# Reading CDR substitutions in a nanobody against a Treponema Hpt domain

The target is an Hpt domain-containing protein from Treponema, possibly just one domain of the full protein. The site is mostly helical, with a hydrophobic patch of phenylalanine, methionine and leucine next to a glycine-containing stretch and several polar and charged residues.

Target sequence: MDFIEEMKNSGVDTDNALERFIGNTAFLEKMLKKMPASVQNLEVLKYIEENDIKTATENAHTLKGMAGNLSVTFMYEAYTKITDYLRANDIAAATQLLKQTLPAQEQFIAKINSFQTT

Starting nanobody (VHH): QVQLQESGGGLVQAGGSLRLSCAASERTSSIDAMGWFRQGPGKEREFAAAIGWRDGKTYYADSVKGRFTISRDNDKNTVYLQMNSLKPDDTAVYYCAAELYFDGFGAPYKEFYNYWGQGTQVTVSS

Computed backbone of the complex, before any changes:
């Protein structure tokens, strides 16, 4: 199974991303394969629970940018709203949306990881 | 249409300093970061430093941390790279770059940068 085709089947807008990267499929694949490690290092819910709203907001904003550049639409849309809620100090709305987003995010990351094992 | 113009390159002795400037011809609401890449002889273009336009957050390659400082002047649409304690290995063509839609994650990756300057030569003699 071609990795880029599987990412397209998983909801990545690969045409949009490749248009941005001028057809550089190898770069898109490299960056998508880096998402699992990056996502692991950008915890949001943990820092909300620790009342470190500044770190939570910075991490949510970084996840938004990553998803936007790689055209992972569901994460981009979710973290856009989560970042806006956190900046407006609406912690309850941010937390609710984050908890709704995490299962799909974990499934997506697991799909990427399945292509990194031989 | 954004055009980037570098200045400040030249020849300097090891241990010396240089300050590079990069002016953008116009500001667009979508420029989100600016940075510097460099290409030494026989090497690929590599990341040196970047700065977020909105938040001022800075990013550095490990090879330049502590010696290079990136800064910005929003009024002049300009970024600066202060290069101290220069070494012969810093000899390179330095390229200014600007990124339209970025916050943090893609800073070291040249593929995310949409506009590039023509480059300015920095030569560090031993």
């Amino acid at each position: 199974m071609d990795f880029i085709e599987e990412m397209k089947n998983s909801g990545v807008d690969t045409d949009n991303a490749l248009e941005r990267f001028i057809g550089n499929t190898a770069f898109l694949e490299k960056m998508l394969k880096k998402m699992p490690a990056s996502v692991q290092n950008l915890e949001v819910l943990k820092y909300i629970e620790e009342n470190d709203i500044k770190t939570a907001t910075e991490n949510a904003h970084t996840l938004k940018g990553m998803a936007g550049n790689l055209s992972v639409t569901f994460m981009y849309e979710a973290y856009t709203k989560i970042t806006d809620y956190l900046r407006a100090n609406d912690i309850a709305a941010a937390t609710q949306l984050l908890k709704q987003t995490l299962p799909a995010q974990e499934q997506f990351i697991a799909k990427i990881n399945s292509f990194q094992t031989t | 249409q954004v055009q980037l113009q570098e200045s400040g390159g030249g020849l300097v002795q090891a241990g010396g300093s240089l300050r590079l400037s990069c002016a953008a011809s116009e500001r667009t609401s979508s420029i989100d970061a600016m940075g510097w890449f460099r290409q030494g002889p026989g090497k690929e273009r590599e990341f040196a430093a970047a700065i977020g336009w909105r938040d001022g957050k800075t990013y550095y390659a490990d090879s330049v941390k502590g010696r290079f400082t990136i800064s910005r002047d929003n009024d002049k649409n300009t970024v600066y790279l202060q290069m101290n304690s220069l070494k012969p290995d810093d000899t390179a063509v330095y390229y200014c770059a600007a990124e339209l839609y970025f916050d943090g994650f893609g800073a070291p990756y040249k593929e995310f940068y949409n506009y590039w300057g023509q480059g300015t030569q920095v030569t560090v003699s031993s």

Numbering runs sequentially along each chain, with no antibody scheme applied. All structures and changes in binding here are computed, not measured.

The starting binder works mainly through CDR3. Its F112 sits against target F21, F27, M31, N69 and L70, with binder F105, Y109 and E111 packing nearby. Binder D103 hydrogen-bonds to target H61, and binder Y101 makes a backbone hydrogen bond to target N69. Each mutant is built on and compared with the current lead, initially this design.

## 1. R54K/E99D/E111D

The prediction for R54K/E99D/E111D is unfavorable. In the lead, binder R54 in CDR2 lies near the like-charged target R87, binder E99 grazes target N69, and binder E111 rests on target F27. Each substitution keeps its charge but shortens the side chain. Reach may matter, but the mutant has no reliable pose to check, and it is dropped.

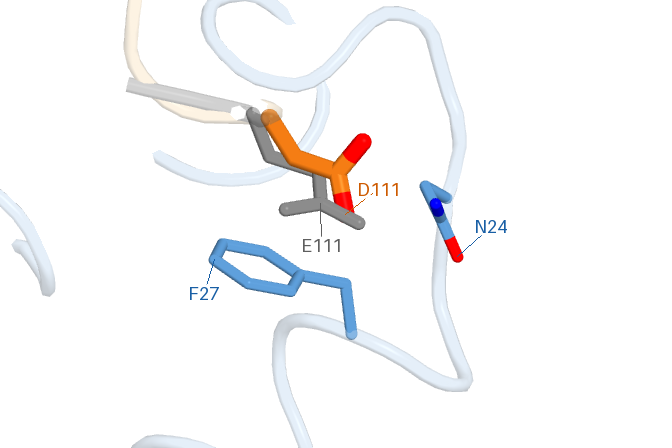
E111D overlaid on the lead's pose near target N24 and F27, with the old side chain gray, the new one orange and target residues blue. These views use one predicted model apiece and draw its polar contacts as dashes; the description keeps to bonds found in a majority of the models.

## 2. F102A/Y109F/E111Q

As for F102A/Y109F/E111Q, the binder is predicted to end up binding worse. It gives up a ring that brushes target N69, the hydroxyl of a tyrosine lying against target F27 and M31, and a negative charge beside target F27. The mutant cannot be placed with confidence, and no single substitution can be blamed.

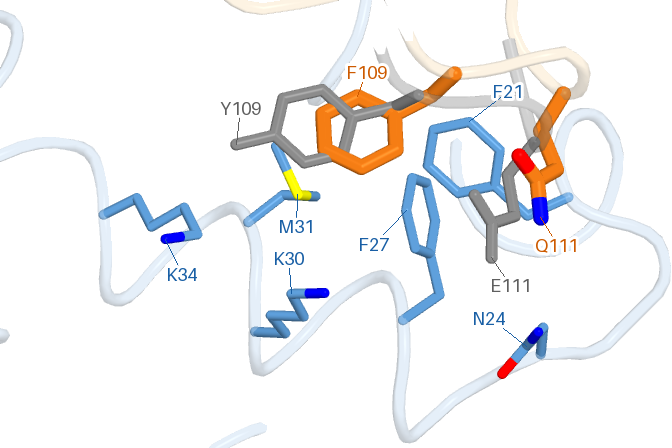
Y109F and E111Q among target F21, F27, K30, M31 and K34.

## 3. E99D/D103N/E111R

Under E99D/D103N/E111R, the interface is expected to become weaker. D103N neutralizes the group that hydrogen-bonds to target H61, while E111R reverses the charge next to target F27. Target K30 and K34 could make extra positive charge unwelcome, but without a dependable pose that remains a guess. The starting design stays the lead.

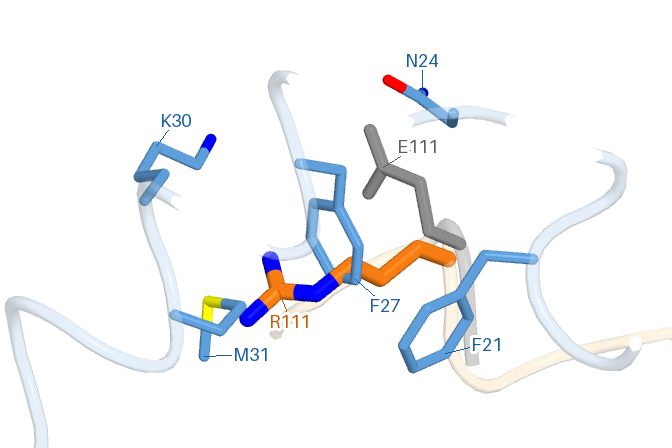
E111R overlaid on the lead's pose, with target F21, N24, F27, K30 and M31.

## 4. R54D/Y101H

With R54D/Y101H, predicted affinity stays about where it was. Binder D54 removes the like-charge pairing with target R87 but finds no lasting contact of its own. Binder H101 keeps the backbone hydrogen bond to target N69, which needs no particular side chain, and leans on target G68 and Y76. The pair is tolerated but not carried forward.

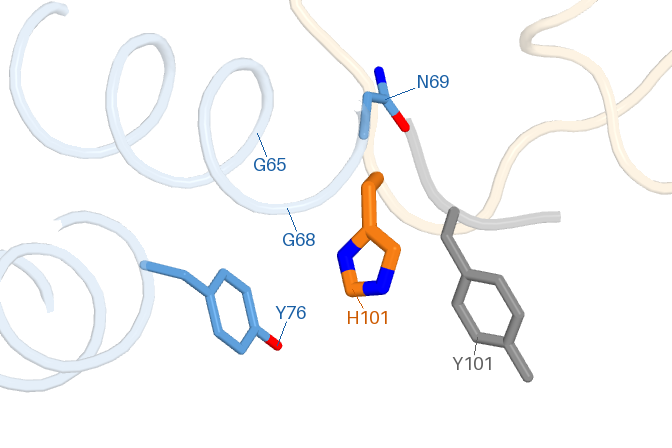
Y101H beside target G65, G68, N69 and Y76.

## 5. P108G/F112L/N114Q

Against the target, P108G/F112L/N114Q makes for a better predicted binder and becomes the current lead. Binder position 108 has no stable target contact before or after, and binder Q114 only just reaches target R20. Binder L112 keeps target F21, F27 and N69 but loses M31 and L70, and binder F105 also loses target M31.

These contacts hardly explain a gain. Glycine might let CDR3 settle into a shape that proline forbids, but that substitution is not tested alone.

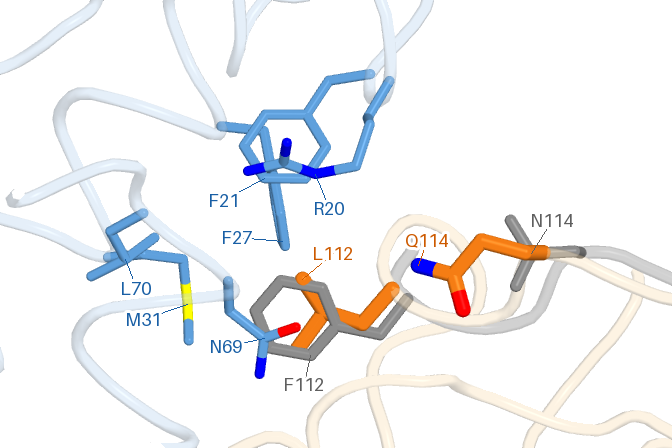
F112L and N114Q with target R20, F21, F27, M31, N69 and L70.

## 6. F102Y/D103S

F102Y/D103S is roughly binding-neutral in the prediction. In the current lead, binder D103 lies against target G65 and M66 and hydrogen-bonds to target N69. Serine only skims that surface, and binder Y102 makes light contacts too. Meanwhile binder F105 picks up target M31, K34 and L70, which may offset the loss. The lead is unchanged.

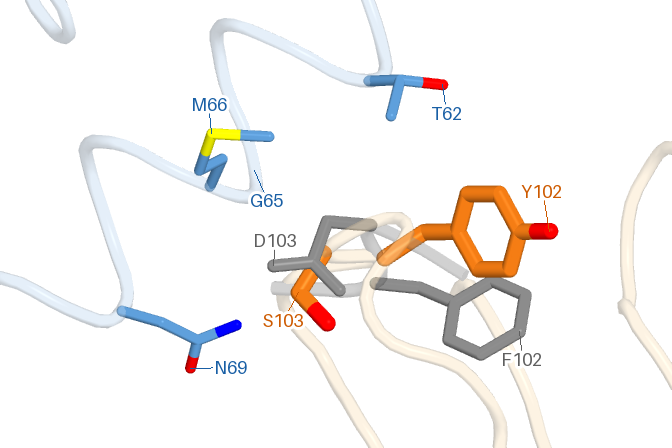
F102Y and D103S near target T62, G65, M66 and N69.

## 7. F105N/Y109F

For F105N/Y109F, the computed effect is strongly unfavorable, and no credible pose emerges. The ring of binder F105 covers target S38, L42, T62 and M66, a surface that a small polar amide would struggle to fill. That is a plausible cause, though Y109F also appears in mutant 2 and may carry its own cost.

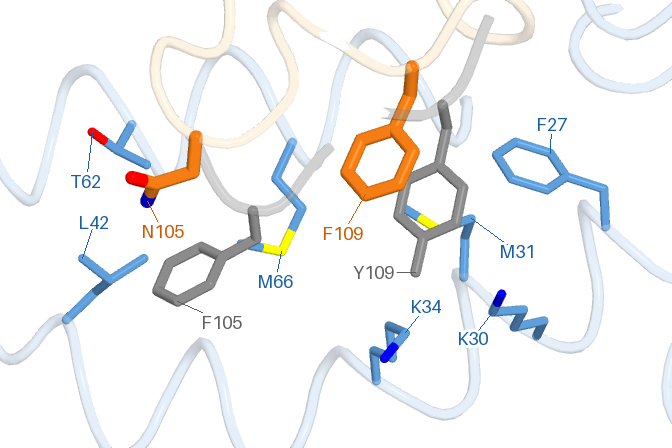
F105N and Y109F with target F27, M31, K34, L42, T62 and M66.

## 8. D103Y/Y109I/L112N

As for D103Y/Y109I/L112N, the binder ends up with far worse predicted binding. D103Y puts a bulky ring where aspartate fits against target G65 and M66. Y109I removes the ring covering target F27 and M31, and L112N offers an amide to target F21 and F27. Any of these could hurt, and the mutant's placement is too uncertain to say more.

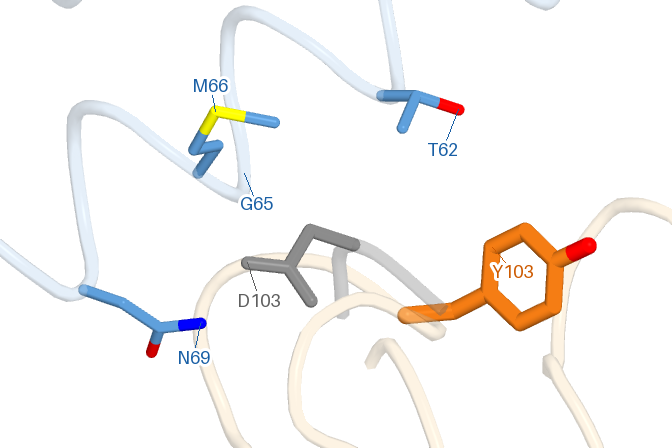
D103Y overlaid on the lead's pose by target T62, G65, M66 and N69.

## 9. L112W

Under L112W, the modelled interface becomes weaker. Binder L112 nestles against target F21, F27 and N69, whereas the tryptophan mutant has no well-defined binding mode. Tryptophan is hydrophobic and aromatic, so the likely problem is the size or shape of its double ring. The lead keeps leucine.

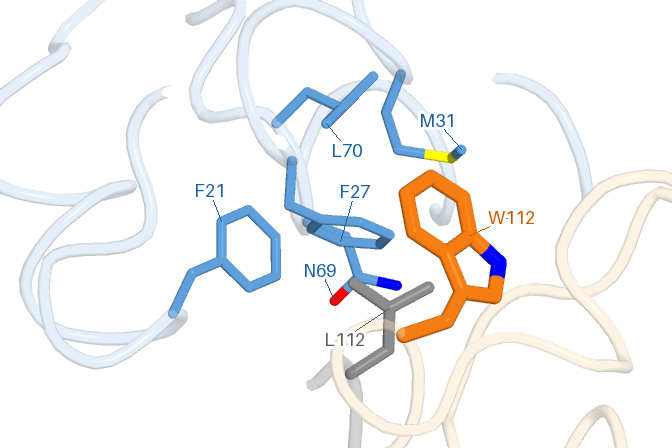
L112W facing target F21, F27, M31, N69 and L70.

## 10. L112R

With L112R, predicted affinity falls sharply. The leucine contacts with target F21, F27 and N69 give way to a complex that cannot be modelled reliably. Burying a charge without a partner is costly, which could explain why arginine fares worse than tryptophan on this nonpolar patch.

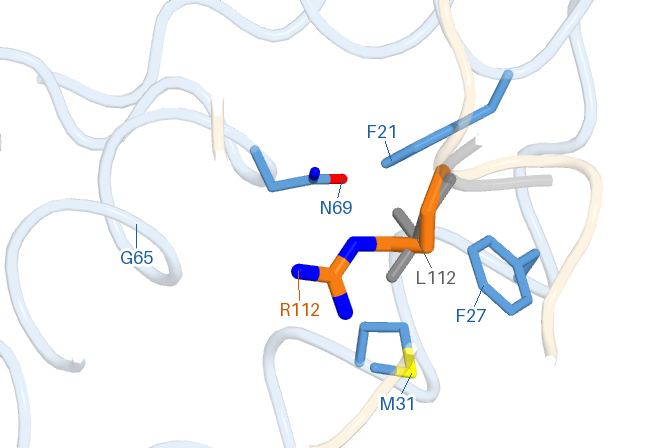
L112R with target F21, F27, M31, G65 and N69.

## 11. F105Y

Against the target, F105Y is predicted to make for a better binder, and it becomes the current lead. Binder Y105 keeps target S38, L42 and T62, although its packing against target M66 drops out. The only chemical difference is a hydroxyl, which may suit this partly polar surface. No new hydrogen bond is seen, so the contacts leave the reason open.

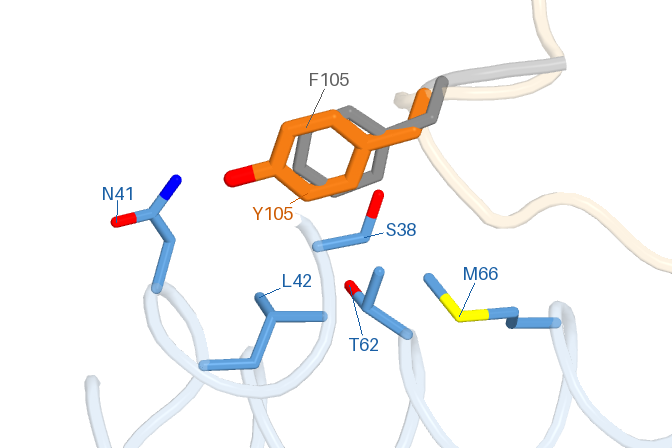
F105Y among target S38, N41, L42, T62 and M66.

## 12. Y105K/L112R

Y105K/L112R is a large predicted loss for binding. Flexible cations replace both the ring on target S38, L42 and T62 and the leucine on target F21 and F27, leaving no trustworthy pose. L112R is already very damaging alone in mutant 10, so this says little about lysine at binder position 105.

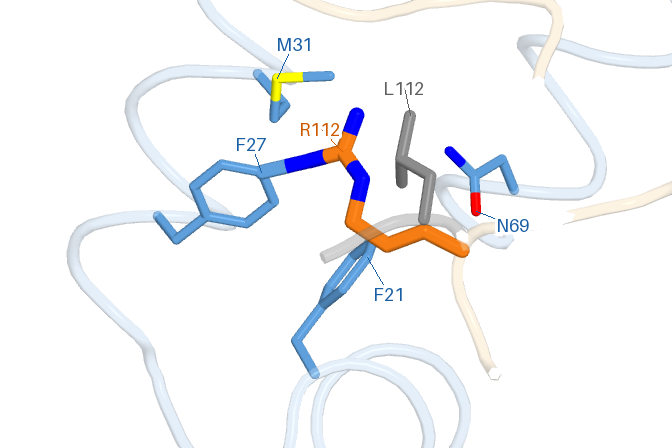
L112R next to target F21, F27, M31 and N69.

## 13. Q114N

The predicted effect of Q114N, a return to the starting residue, is unfavorable. Both amides merely brush target R20, so the contacts do not explain the difference, though glutamine's extra methylene may give useful reach. This reversion isolates one part of mutant 5 and shows that glutamine is preferred in the current lead, which keeps it.

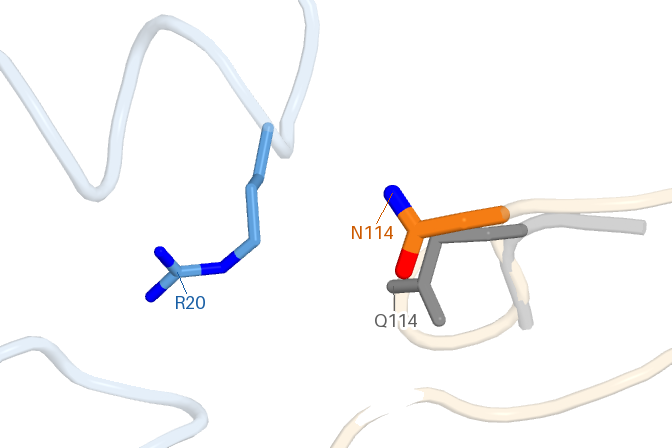
Q114N beside target R20.

## 14. E99A/L112F

As for E99A/L112F, the binder is predicted to end up binding far better, and this mutant becomes the current lead. The restored binder F112 keeps target F21, F27 and N69 and regains M31 and L70. Binder A99 has no persistent target contact, where glutamate grazed target N69.

Phenylalanine seems to fill the patch more fully than leucine, and alanine may remove a poorly satisfied charge. Neither is tested alone, so the credit belongs to the pair. Mutant 5 may have improved in spite of F112L.

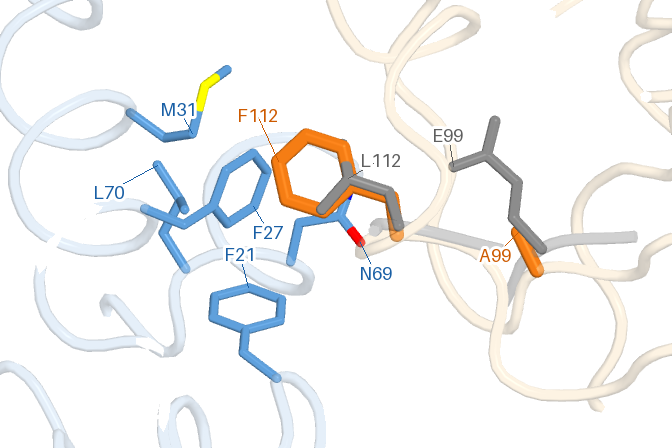
E99A and L112F with target F21, F27, M31, N69 and L70.

## 15. D103M

Under D103M, the interface is predicted to become much weaker. Binder D103 now fits against target T62, G65 and M66. Methionine contacts target M66 and N69 instead, and binder Y105 also loses target T62. A glycine in a helix lets a partner approach closely, so a longer side chain may push this part of CDR3 out of place.

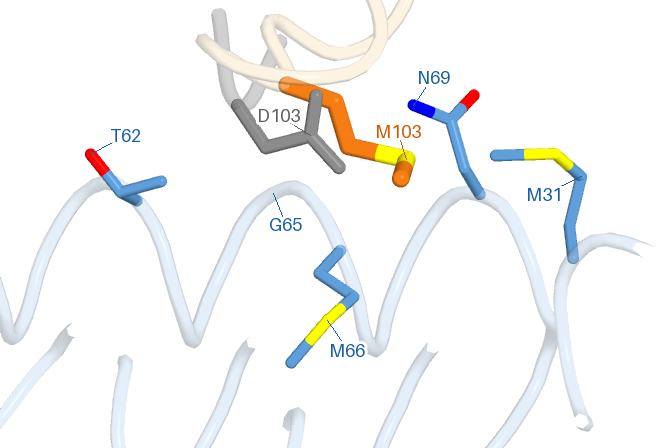
D103M near target M31, T62, G65, M66 and N69.

## 16. F102Y/D103L

With F102Y/D103L, computed affinity falls steeply. Binder Y102 settles against target H61 and T62, but binder L103 retains only a glancing contact with target N69. Binder Y105 loses target L42 and T62, and the salt bridge from binder K57 to target E58 disappears. F102Y is tolerated alongside serine in mutant 6, on an earlier lead, so leucine is the likelier culprit.

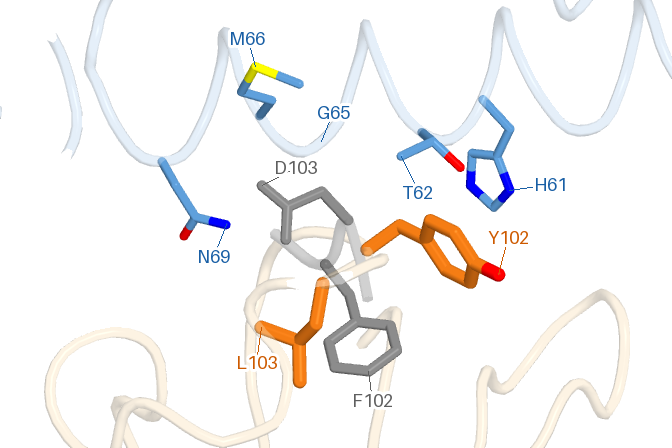
F102Y and D103L with target H61, T62, G65, M66 and N69.

## 17. Y101R/F102L/Y105H

Against the target, Y101R/F102L/Y105H makes for a far worse predicted binder. Binder R101 brings a like charge close to target R20 and loses the tyrosine's packing against target R20 and Y76. Binder L102 makes only light contacts, while binder H105 hydrogen-bonds to target S38 but gives up L42, T62 and M66.

Elsewhere, binder K57 loses its salt bridge and binder D103 leaves target T62 and G65. New contacts from binder D55 to target E58 and binder D103 to target N69 apparently do not compensate.

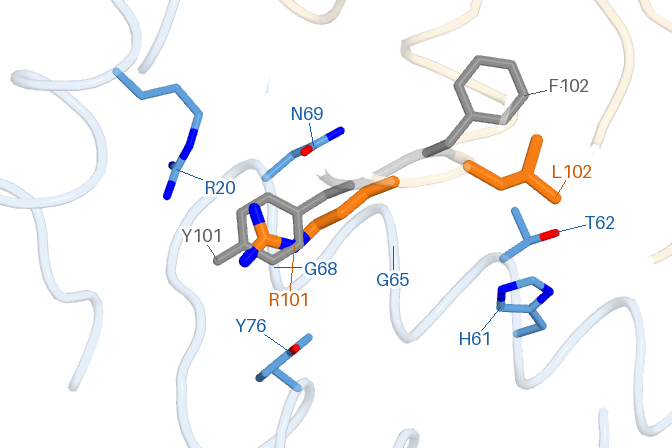
Y101R and F102L among target R20, H61, T62, G65, G68, N69 and Y76.

## 18. Y101F

Y101F is predicted to be essentially binding-neutral. Binder F101 covers the same target residues as tyrosine: R20, G65, G68, N69 and Y76. The ring appears to do the work here, with little help from the hydroxyl, in contrast to binder position 105. The lead keeps tyrosine.

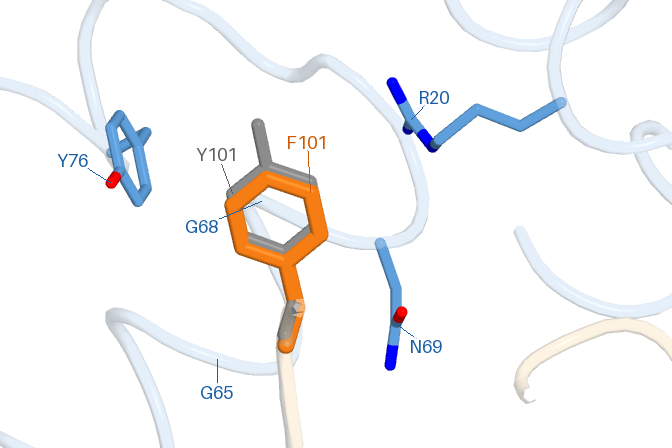
Y101F against target R20, G65, G68, N69 and Y76.

## The final design and what the target wants

The best design overall is mutant 14, which differs from the start by E99A/F105Y/P108G/N114Q, with binder position 112 back to phenylalanine. It is predicted to bind far better than the starting nanobody, through a confidently modelled interface.

Final sequence: QVQLQESGGGLVQAGGSLRLSCAASERTSSIDAMGWFRQGPGKEREFAAAIGWRDGKTYYADSVKGRFTISRDNDKNTVYLQMNSLKPDDTAVYYCAAALYFDGYGAGYKEFYQYWGQGTQVTVSS

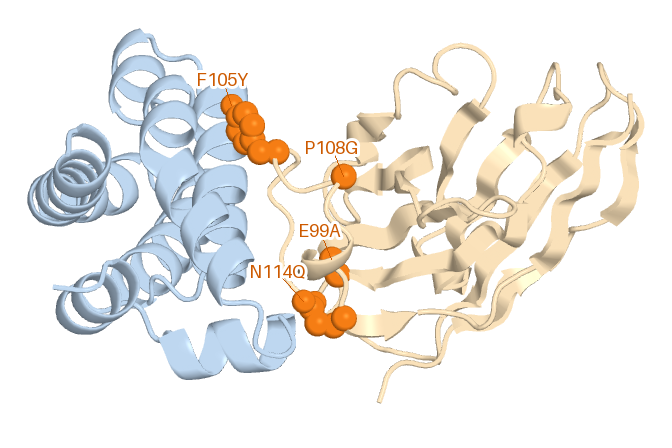
The whole final complex, with the target pale blue, the binder pale orange and side chains that differ from the start as orange spheres.

The predictions favor an interface carried by CDR3 aromatics. Binder F112 covers target F21, F27, M31 and L70, with binder Y109 and E111 alongside. Leucine is workable at 112, but tryptophan and especially arginine are disfavored. Binder position 105 prefers tyrosine over phenylalanine on the surface around target S38, L42 and T62, while binder position 101 accepts either ring. Binder Y109 and E111 are changed only in losing combinations, so keeping them is prudent, although their individual value is unresolved.

Binder position 103 appears to need a short polar residue against target G65 and M66, with aspartate retained and serine tolerated in one pairing. Glutamine is favored over asparagine at binder position 114, beside target R20, while binder A99 and G108 have support only as parts of improved combinations. Outside CDR3, the final model pairs binder K57 with target E58 and hydrogen-bonds binder D32 to target H61. The predictions argue for preserving this arrangement and avoiding bulky hydrophobic residues at binder position 103, as well as charged or small polar replacements for the main packing rings.